Designing a nanobody against the nucleoside diphosphate kinase regulator

The target is the nucleoside diphosphate kinase regulator from Alphaproteobacteria.

Target sequence: MDGSRLPKIAITDIDFETLSRLGNAALDSMPEVAEELLGELDRAKIVLERLAKPKVVRMGSTLSYRTEDGTERRVTLVYPADADISVGKVSIMTPIGAALIGLSEGQSITWANRSGKRQMLTVTSVEPPPVDNVDEAAKRA

Starting nanobody, numbered sequentially along its chain: QVQLVESGGGLVQAEGSLRLSCLVSGDYSSRALRGWYRQAPGKQREFVARIFGSGNTYYADSVRGRFTISKDNSKKTLYLQMGSLQPEDTAVYYCRLLYSGSYWGQGTQVTVSS

Co-folded model of the target and the binder:
Amino acid sequence: MDGSRLPKIAITDIDFETLSRLGNAALDSMPEVAEELLGELDRAKIVLERLAKPKVVRMGSTLSYRTEDGTERRVTLVYPADADISVGKVSIMTPIGAALIGLSEGQSITWANRSGKRQMLTVTSVEPPPVDNVDEAAKRA
Amino acid sequence: QVQLVESGGGLVQAEGSLRLSCLVSGDYSSRALRGWYRQAPGKQREFVARIFGSGNTYYADSVRGRFTISKDNSKKTLYLQMGSLQPEDTAVYYCRLLYSGSYWGQGTQVTVSS
Repeated sequence: MDGSRLPKIAITDIDFETLSRLGNAALDSMPEVAEELLGELDRAKIVLERLAKPKVVRMGSTLSYRTEDGTERRVTLVYPADADISVGKVSIMTPIGAALIGLSEGQSITWANRSGKRQMLTVTSVEPPPVDNVDEAAKRA
Repeated sequence: QVQLVESGGGLVQAEGSLRLSCLVSGDYSSRALRGWYRQAPGKQREFVARIFGSGNTYYADSVRGRFTISKDNSKKTLYLQMGSLQPEDTAVYYCRLLYSGSYWGQGTQVTVSS
């Protein structure tokens, strides 16, 4: 969904490496989500992991976002193997997950839901990931 | 419509080098994702390298440090500089462009002899 106004996003060097591997591996099996993720990586400013700002969504972040209808959700952005809807863990390899990576508090983006309808979301709060979770992701990459 | 034509393949001895080129014709965005893939006989096509519109690059582990992807937007050309070639690098190499769908070239054979 490139064509509307897109916010600037920031992605850590560690996340860029891991998500590039994931997105490129998924191009044939999940082409729509993989293309969306790689597109976000393309427009991202890459920052060193130790310089990541706490209010920017990155892998392992817990965040809240609000949709146009006023619904607010709290989710944790995770890799596919760790996804668990019952506790709010949303995979990066979903339309909503790919849309959220790299956004800062207060930023909005338009994304397509499962039905193909476009929706706007706004990130209302971001909590950085635990340090251990980041280290484990880097080792598995 | 978009067309891709690879060139630069051939026979090379182990530890040698080759430079592949991919000429892209047609209308596409400078933000189109561009990359190289390869397929060895009897194997599935695998990712090799990607260059983003920003200039950032990403490489498969098997080629990292040996291959360099680059582009020249004025010539509409994507390059793959391959160094320290080994027999396991033998494959047909394809360029791929992602722009409102996926476009592939016809491929260029690279054969690395021991």

Every structure and binding outcome described here is a computational prediction, not a measurement.

Q: The starting binder has no reliably predicted position on the target, so its contacts are unknown. What does Leu33→Pro + Phe52→Leu, in the binding loops CDR1 and CDR2, do?

A: The pair is predicted to weaken binding. This variant cannot be placed reliably either, so no contacts explain the result.

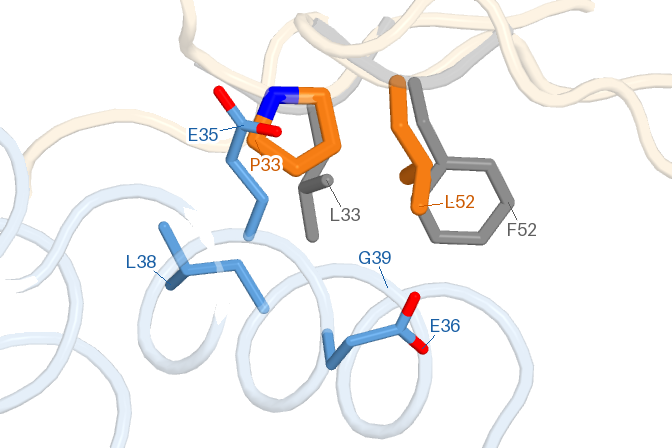
Leu33→Pro + Phe52→Leu near target Glu35, Glu36, Leu38 and Gly39, with the old binder laid onto the new pose, old side chains gray, new ones orange and target residues blue. These views use one predicted model apiece and draw its polar contacts as dashes; the text follows the consensus of the predictions, so the two can differ.

Q: Arg50, in CDR2 of the starting binder, likewise has no known partner. How does Arg50→Ser fare?

A: It underperforms in silico. A long, positive side chain gives way to a short, neutral one, but the placement remains too uncertain to say why that matters.

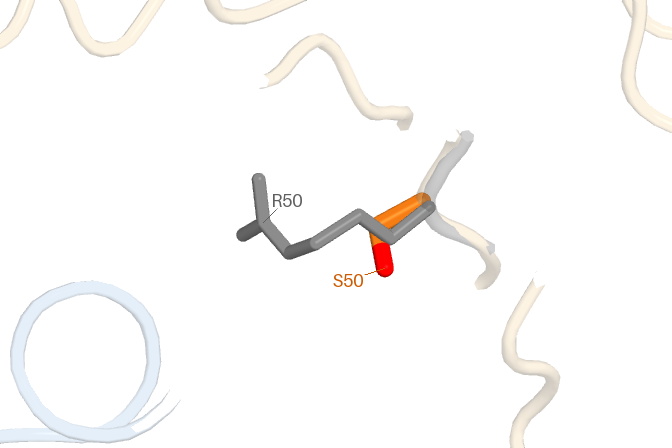
Arg50→Ser, with the old binder laid onto the new pose and no target residue close enough to draw.

Q: Again from the starting binder, what follows from Ser30→Asp + Tyr58→Phe, in CDR1 and CDR2?

A: Predicted affinity is far higher, and this variant becomes the running best. The binder now takes a defined position, with Phe58 lying against target Glu17, Ser20 and Arg21, while Asp30 makes no consistent contact. The ring plausibly suits the carbon portions of those helical side chains, but neither replacement can be credited alone.

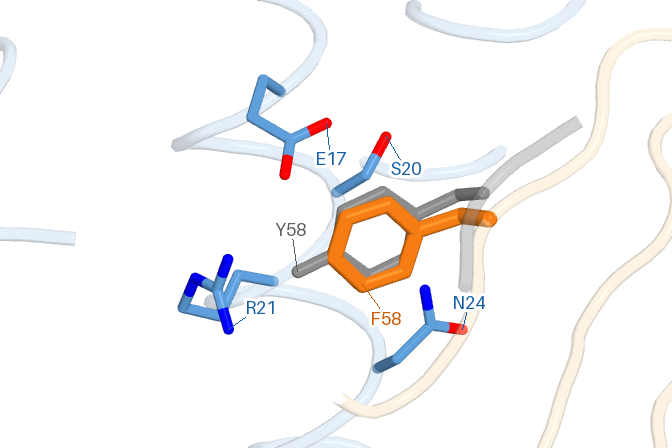
Tyr58→Phe beside target Glu17, Ser20, Arg21 and Asn24.

Q: Binder Gly53 in CDR2 forms a backbone hydrogen bond to target Asp42, and Gly101 in CDR3 grazes target Glu35. What about Gly53→Met + Gly101→Pro?

A: The combination is predicted to be damaging. Met53 keeps the bond and rests against Asp42, but Pro101 has no stable contact, and binder Arg96 stops leaning on target Leu27. Losing the glycines may restrict the shapes these loops need.

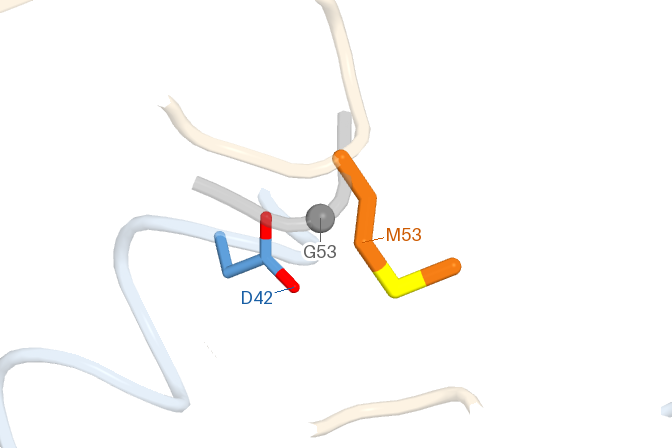
Gly53→Met beside target Asp42.

Q: Binder Phe58 lies against target Glu17, Ser20 and Arg21. What does Phe58→Trp do?

A: It is predicted to weaken binding greatly. The binder no longer has a dependable placement, which suggests that the double ring is too bulky for this spot on the helix.

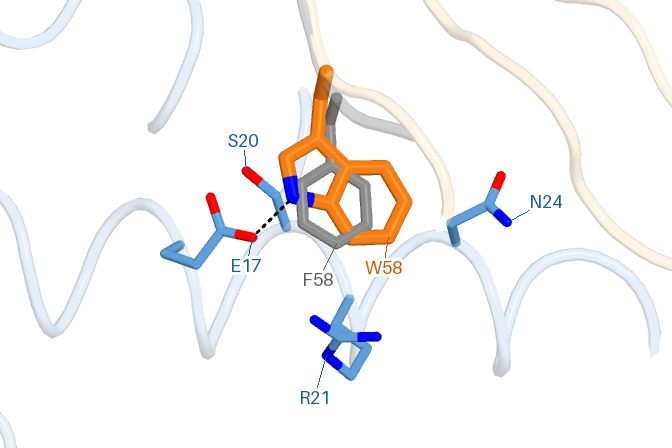
Phe58→Trp with target Glu17, Ser20, Arg21 and Asn24.

Q: Binder Arg31 in CDR1 makes a salt bridge with target Asp42. How does Arg31→Tyr compare?

A: Predicted affinity is lower. Tyr31 only brushes Asp42, and the likely cost is the charge attraction, which a neutral ring cannot supply.

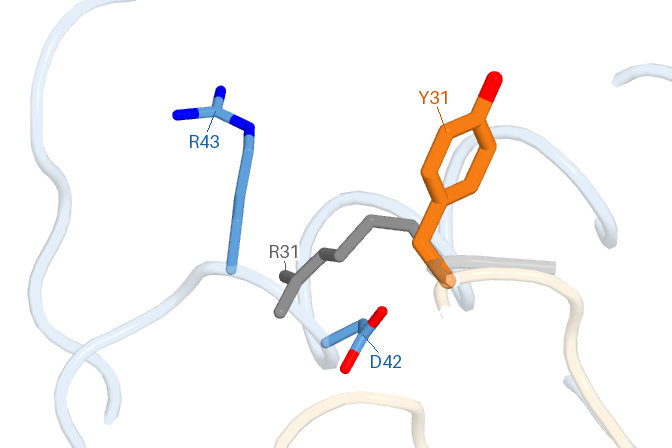
Arg31→Tyr near target Asp42 and Arg43.

Q: Binder Asn56 in CDR2 rests against target Phe16. What happens with Asn56→Arg?

A: This is predicted to strengthen binding greatly, and the variant becomes the running best. Arg56 keeps the Phe16 contact, reaches target Ile46, and hydrogen-bonds to the backbone of target Leu41, Asp42 and Ala44. Nearby, binder Ser54 gains a hydrogen bond to Asp42, while binder Phe52 loses its contact with Leu41. Backbone carbonyls are often left exposed where a helix ends, and arginine probably has both the reach and the hydrogen-bond donors to engage them.

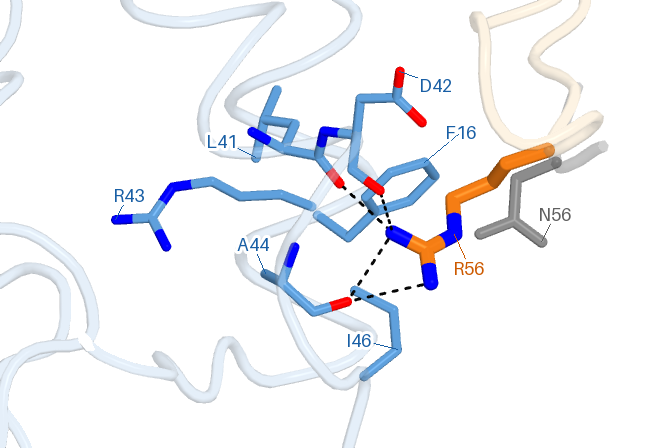
Asn56→Arg among target Phe16, Leu41, Asp42, Arg43, Ala44 and Ile46.

Q: Binder Phe58 covers target Glu17, Ser20 and Arg21, while Arg96 in CDR3 leans on target Leu27 and forms a salt bridge with target Asp28. What does Phe58→Tyr + Arg96→Ile do?

A: Predicted affinity is about the same, and the running best stays. Tyr58 keeps the ring contacts and adds a hydrogen bond to Glu17, while Ile96 keeps Leu27 without the salt bridge. Binder Leu33 now meets target Asp42, and binder Tyr37 contacts Leu27 and bonds to the backbone of target Asn24. These gains may offset the lost charge pair. Tyrosine can evidently fit at 58 in this setting, so the earlier gain cannot simply be put down to removing its hydroxyl.

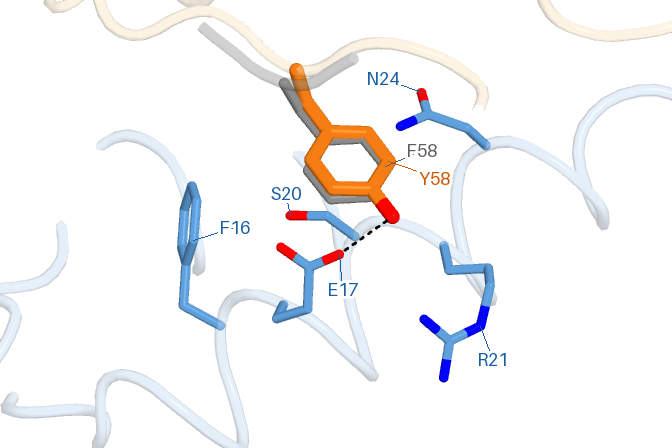
Phe58→Tyr with target Phe16, Glu17, Ser20, Arg21 and Asn24.

Q: In CDR2, Phe52 sits against target Phe16, Leu38 and Asp42, and binder Thr57 just skims Phe16. How does Phe52→Leu + Thr57→Arg fare?

A: It underperforms by a wide margin in silico, and the binder's position becomes uncertain. Leucine may cover this largely hydrophobic patch less well than a ring, although Arg57 could also be responsible.

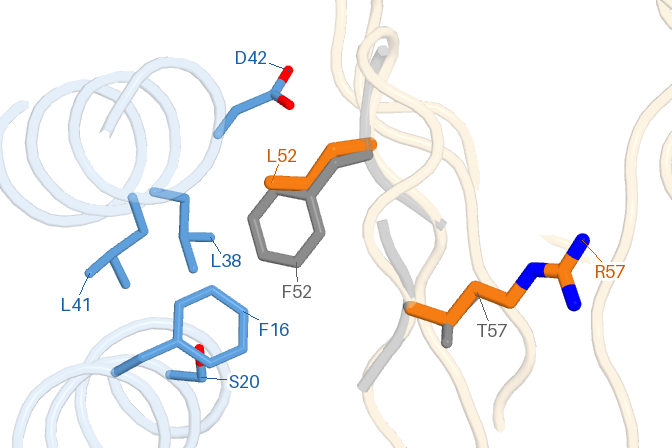
Phe52→Leu + Thr57→Arg, laid onto the earlier design's pose, with target Phe16, Ser20, Leu38, Leu41 and Asp42.

Q: What does Thr57→Tyr do at that same binder position beside target Phe16?

A: It is predicted to be tolerated, leaving the running best in place. Tyr57 touches Phe16 as lightly as threonine does, so the added ring seems to find little to engage.

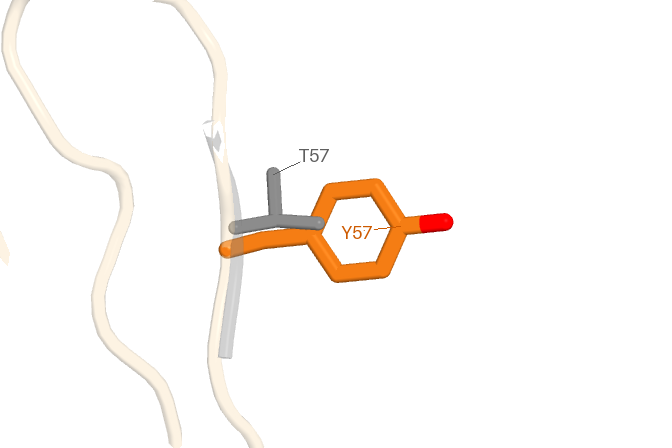
Thr57→Tyr, with no target residue close enough to draw.

Q: Binder Arg50 hydrogen-bonds to target Asn24, and binder Thr57 skims target Phe16. What follows from Arg50→Tyr + Thr57→Glu?

A: The pair is predicted to weaken binding. Tyr50 keeps the bond and lies against target Asn24 and Leu27, while Glu57 has no lasting contact. Binder Tyr37 gains a bond to Asn24, and binder Leu98 meets target Glu35. The salt bridge from binder Asp61 to target Arg21 disappears, as does a close approach of like charges between binder Arg64 and Arg21. The lost bridge or the more negative charge may outweigh the gains, but the contacts do not settle it.

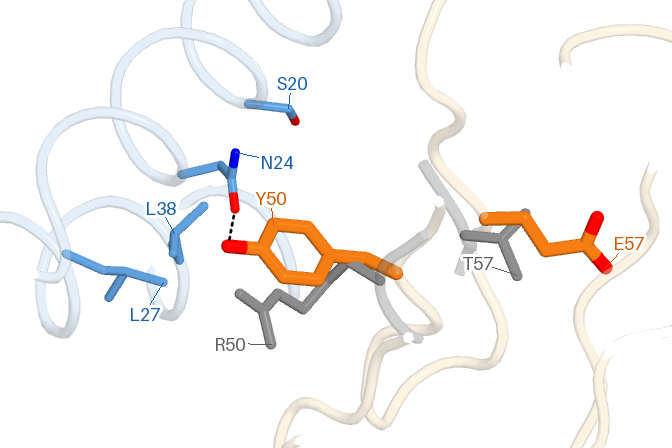
Arg50→Tyr + Thr57→Glu with target Ser20, Asn24, Leu27 and Leu38.

Q: The ring of binder Phe58 spans target Glu17, Ser20 and Arg21. How does Phe58→Leu compare?

A: Predicted affinity is lower. Leu58 retains Ser20 and Arg21 but loses Glu17. Binder Leu98 gains contact with target Glu35, and binder Asp61 no longer crowds the like-charged Glu17, yet these changes apparently fail to make up for covering less of the helix.

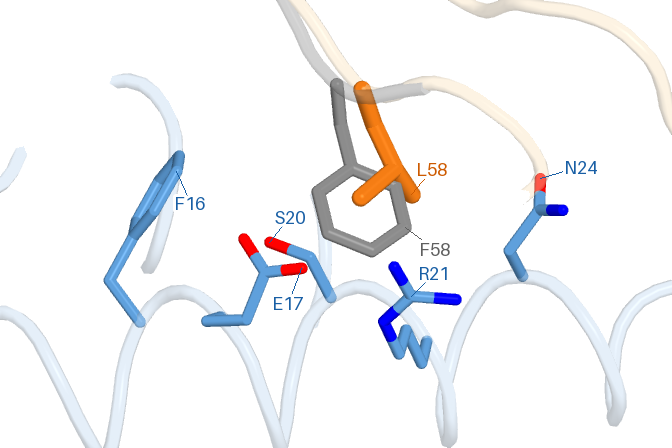
Phe58→Leu with target Phe16, Glu17, Ser20, Arg21 and Asn24.

Q: Binder Arg56 lies along target Phe16 and Ile46 and bonds to the target backbone at Leu41, Asp42 and Ala44. What does Arg56→Ser do?

A: It is predicted to be severely damaging. Ser56 retains only a faint touch on Phe16. Like the original asparagine, serine is polar but seems too short to reach that backbone.

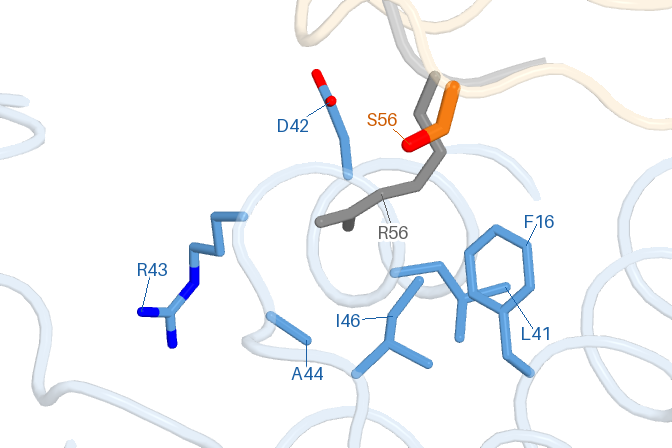
Arg56→Ser among target Phe16, Leu41, Asp42, Arg43, Ala44 and Ile46.

Q: Binder Leu33 contacts target Leu38, and Ser54 in CDR2 hydrogen-bonds to target Asp42 through both backbone and side chain. What about Leu33→Ile + Ser54→Phe?

A: Predicted affinity is far lower, and the binder shifts on the target. Ile33 still meets Leu38, while Phe54 presses against target Asp42 and Arg43 without the hydrogen bonds. Putting a bulky nonpolar ring beside a carboxylate is the likelier cause, though it is not tested alone.

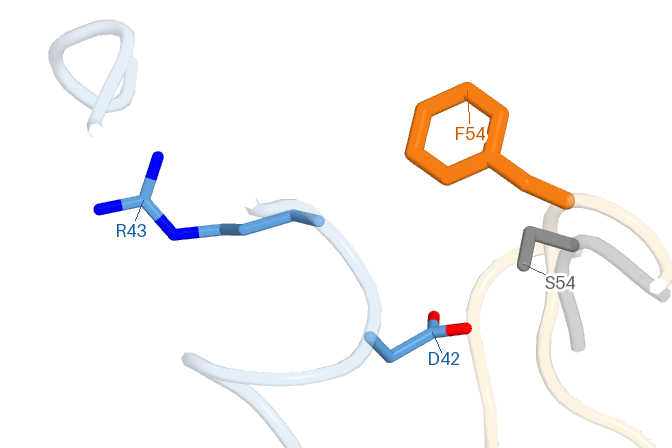
Ser54→Phe beside target Asp42 and Arg43.

Q: Binder Arg50 bonds to target Asn24, while binder Arg96 contacts target Leu27 and pairs with Asp28. How does Arg50→His + Arg96→Lys fare?

A: This variant underperforms heavily in silico. His50 keeps the bond and rests against Asn24, but Lys96 only grazes Leu27 and Asp28. Binder Leu33 loses target Leu38, while binder Leu98 gains target Glu35. Since the tolerated Ile96 variant also lacks the salt bridge, the loosened hydrophobic contacts or the loss of Arg50 may matter more.

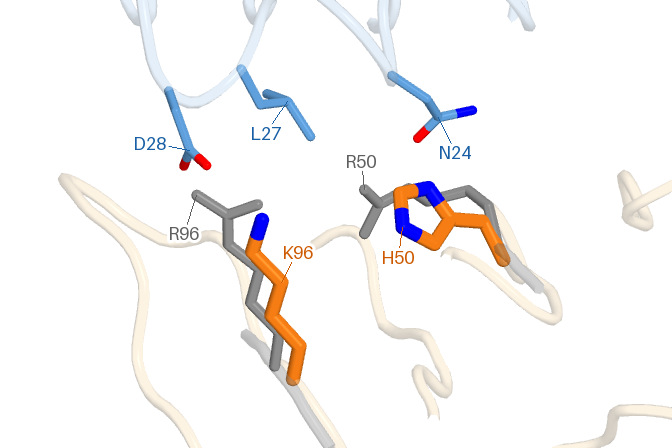
Arg50→His + Arg96→Lys with target Asn24, Leu27 and Asp28.

Q: With binder Phe58 set against target Glu17, Ser20 and Arg21, what does Phe58→Ser do?

A: It is predicted to weaken binding. Ser58 finds no consistent partner, and the binder sits differently on the target. The ring probably helps hold the orientation, which so small a side chain cannot do.

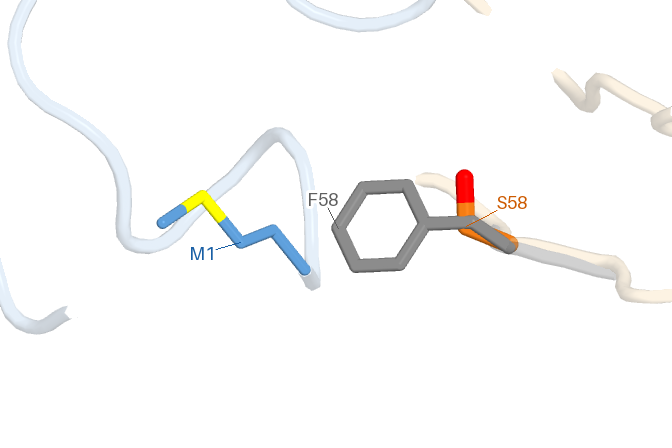
Phe58→Ser, with the old binder laid onto the new pose and target Met1 drawn.

Q: Binder Phe52 rests on target Phe16, Leu38 and Asp42. What happens with Phe52→Trp?

A: The replacement is predicted to be tolerated, and the running best is unchanged. Trp52 keeps those contacts and adds a hydrogen bond to the Leu38 backbone. Binder Leu33 and Leu98 gain contact with target Glu35, while binder Arg96 loses target Leu27. The patch appears to have room for a larger ring, with gains and losses roughly cancelling.

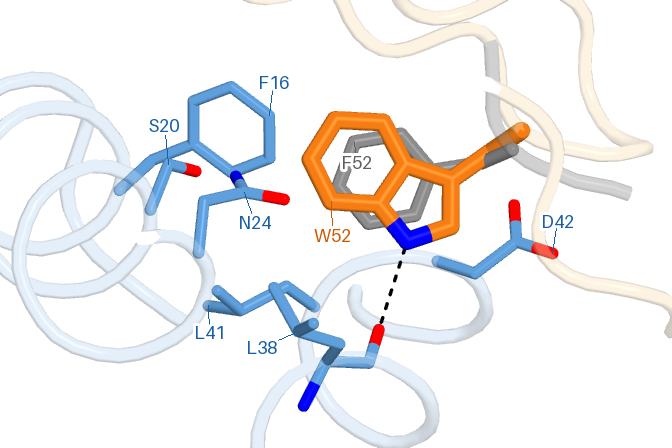
Phe52→Trp with target Phe16, Ser20, Asn24, Leu38, Leu41 and Asp42.

The best design overall carries Ser30→Asp + Asn56→Arg + Tyr58→Phe. Its predicted affinity is far higher than that of the start, and its interface is modelled with moderate confidence.

Final sequence: QVQLVESGGGLVQAEGSLRLSCLVSGDYSDRALRGWYRQAPGKQREFVARIFGSGRTFYADSVRGRFTISKDNSKKTLYLQMGSLQPEDTAVYYCRLLYSGSYWGQGTQVTVSS

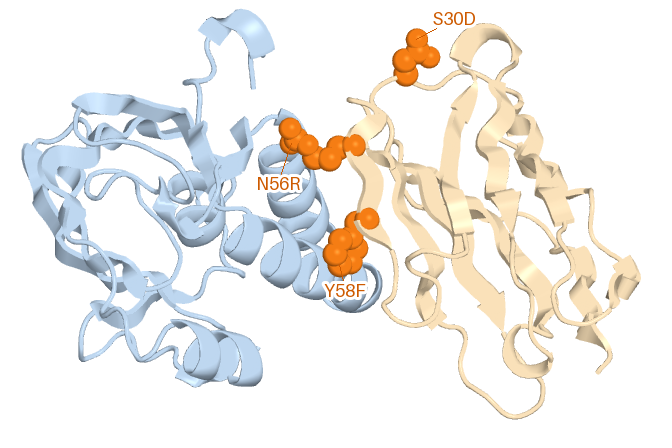
The whole final complex, with the target pale blue, the binder pale orange and the side chains that differ from the start as orange spheres.

The predictions favor a binder that engages this target mainly through CDR2. The clearest preference is arginine at 56, long enough to lie along target Phe16 and Ile46 and bond to the backbone around Asp42. Position 58 favors a single aromatic ring against target Glu17, Ser20 and Arg21, whereas position 52 accepts phenylalanine or tryptophan over target Phe16 and Leu38. The small binder residues Gly53 and Ser54 supply hydrogen bonds to Asp42, and position 57 accommodates threonine or tyrosine.

Around that core, the favored design keeps Leu33 on target Leu38, Arg50 and framework Phe47 at target Asn24, and Arg96 and Leu98 on target Leu27. Binder Arg96, Asp61 and Arg64 form salt bridges with target Asp28, Arg21 and Glu17, respectively.

Single replacements argue against short side chains at 56, against tryptophan, leucine or serine at 58, and against trading Arg31 for tyrosine or, in the starting binder, Arg50 for serine. The predictions also caution against leucine at 52, a bulky ring at 54, lysine at 96 and replacing the glycines at 53 and 101, though that evidence comes only from paired replacements.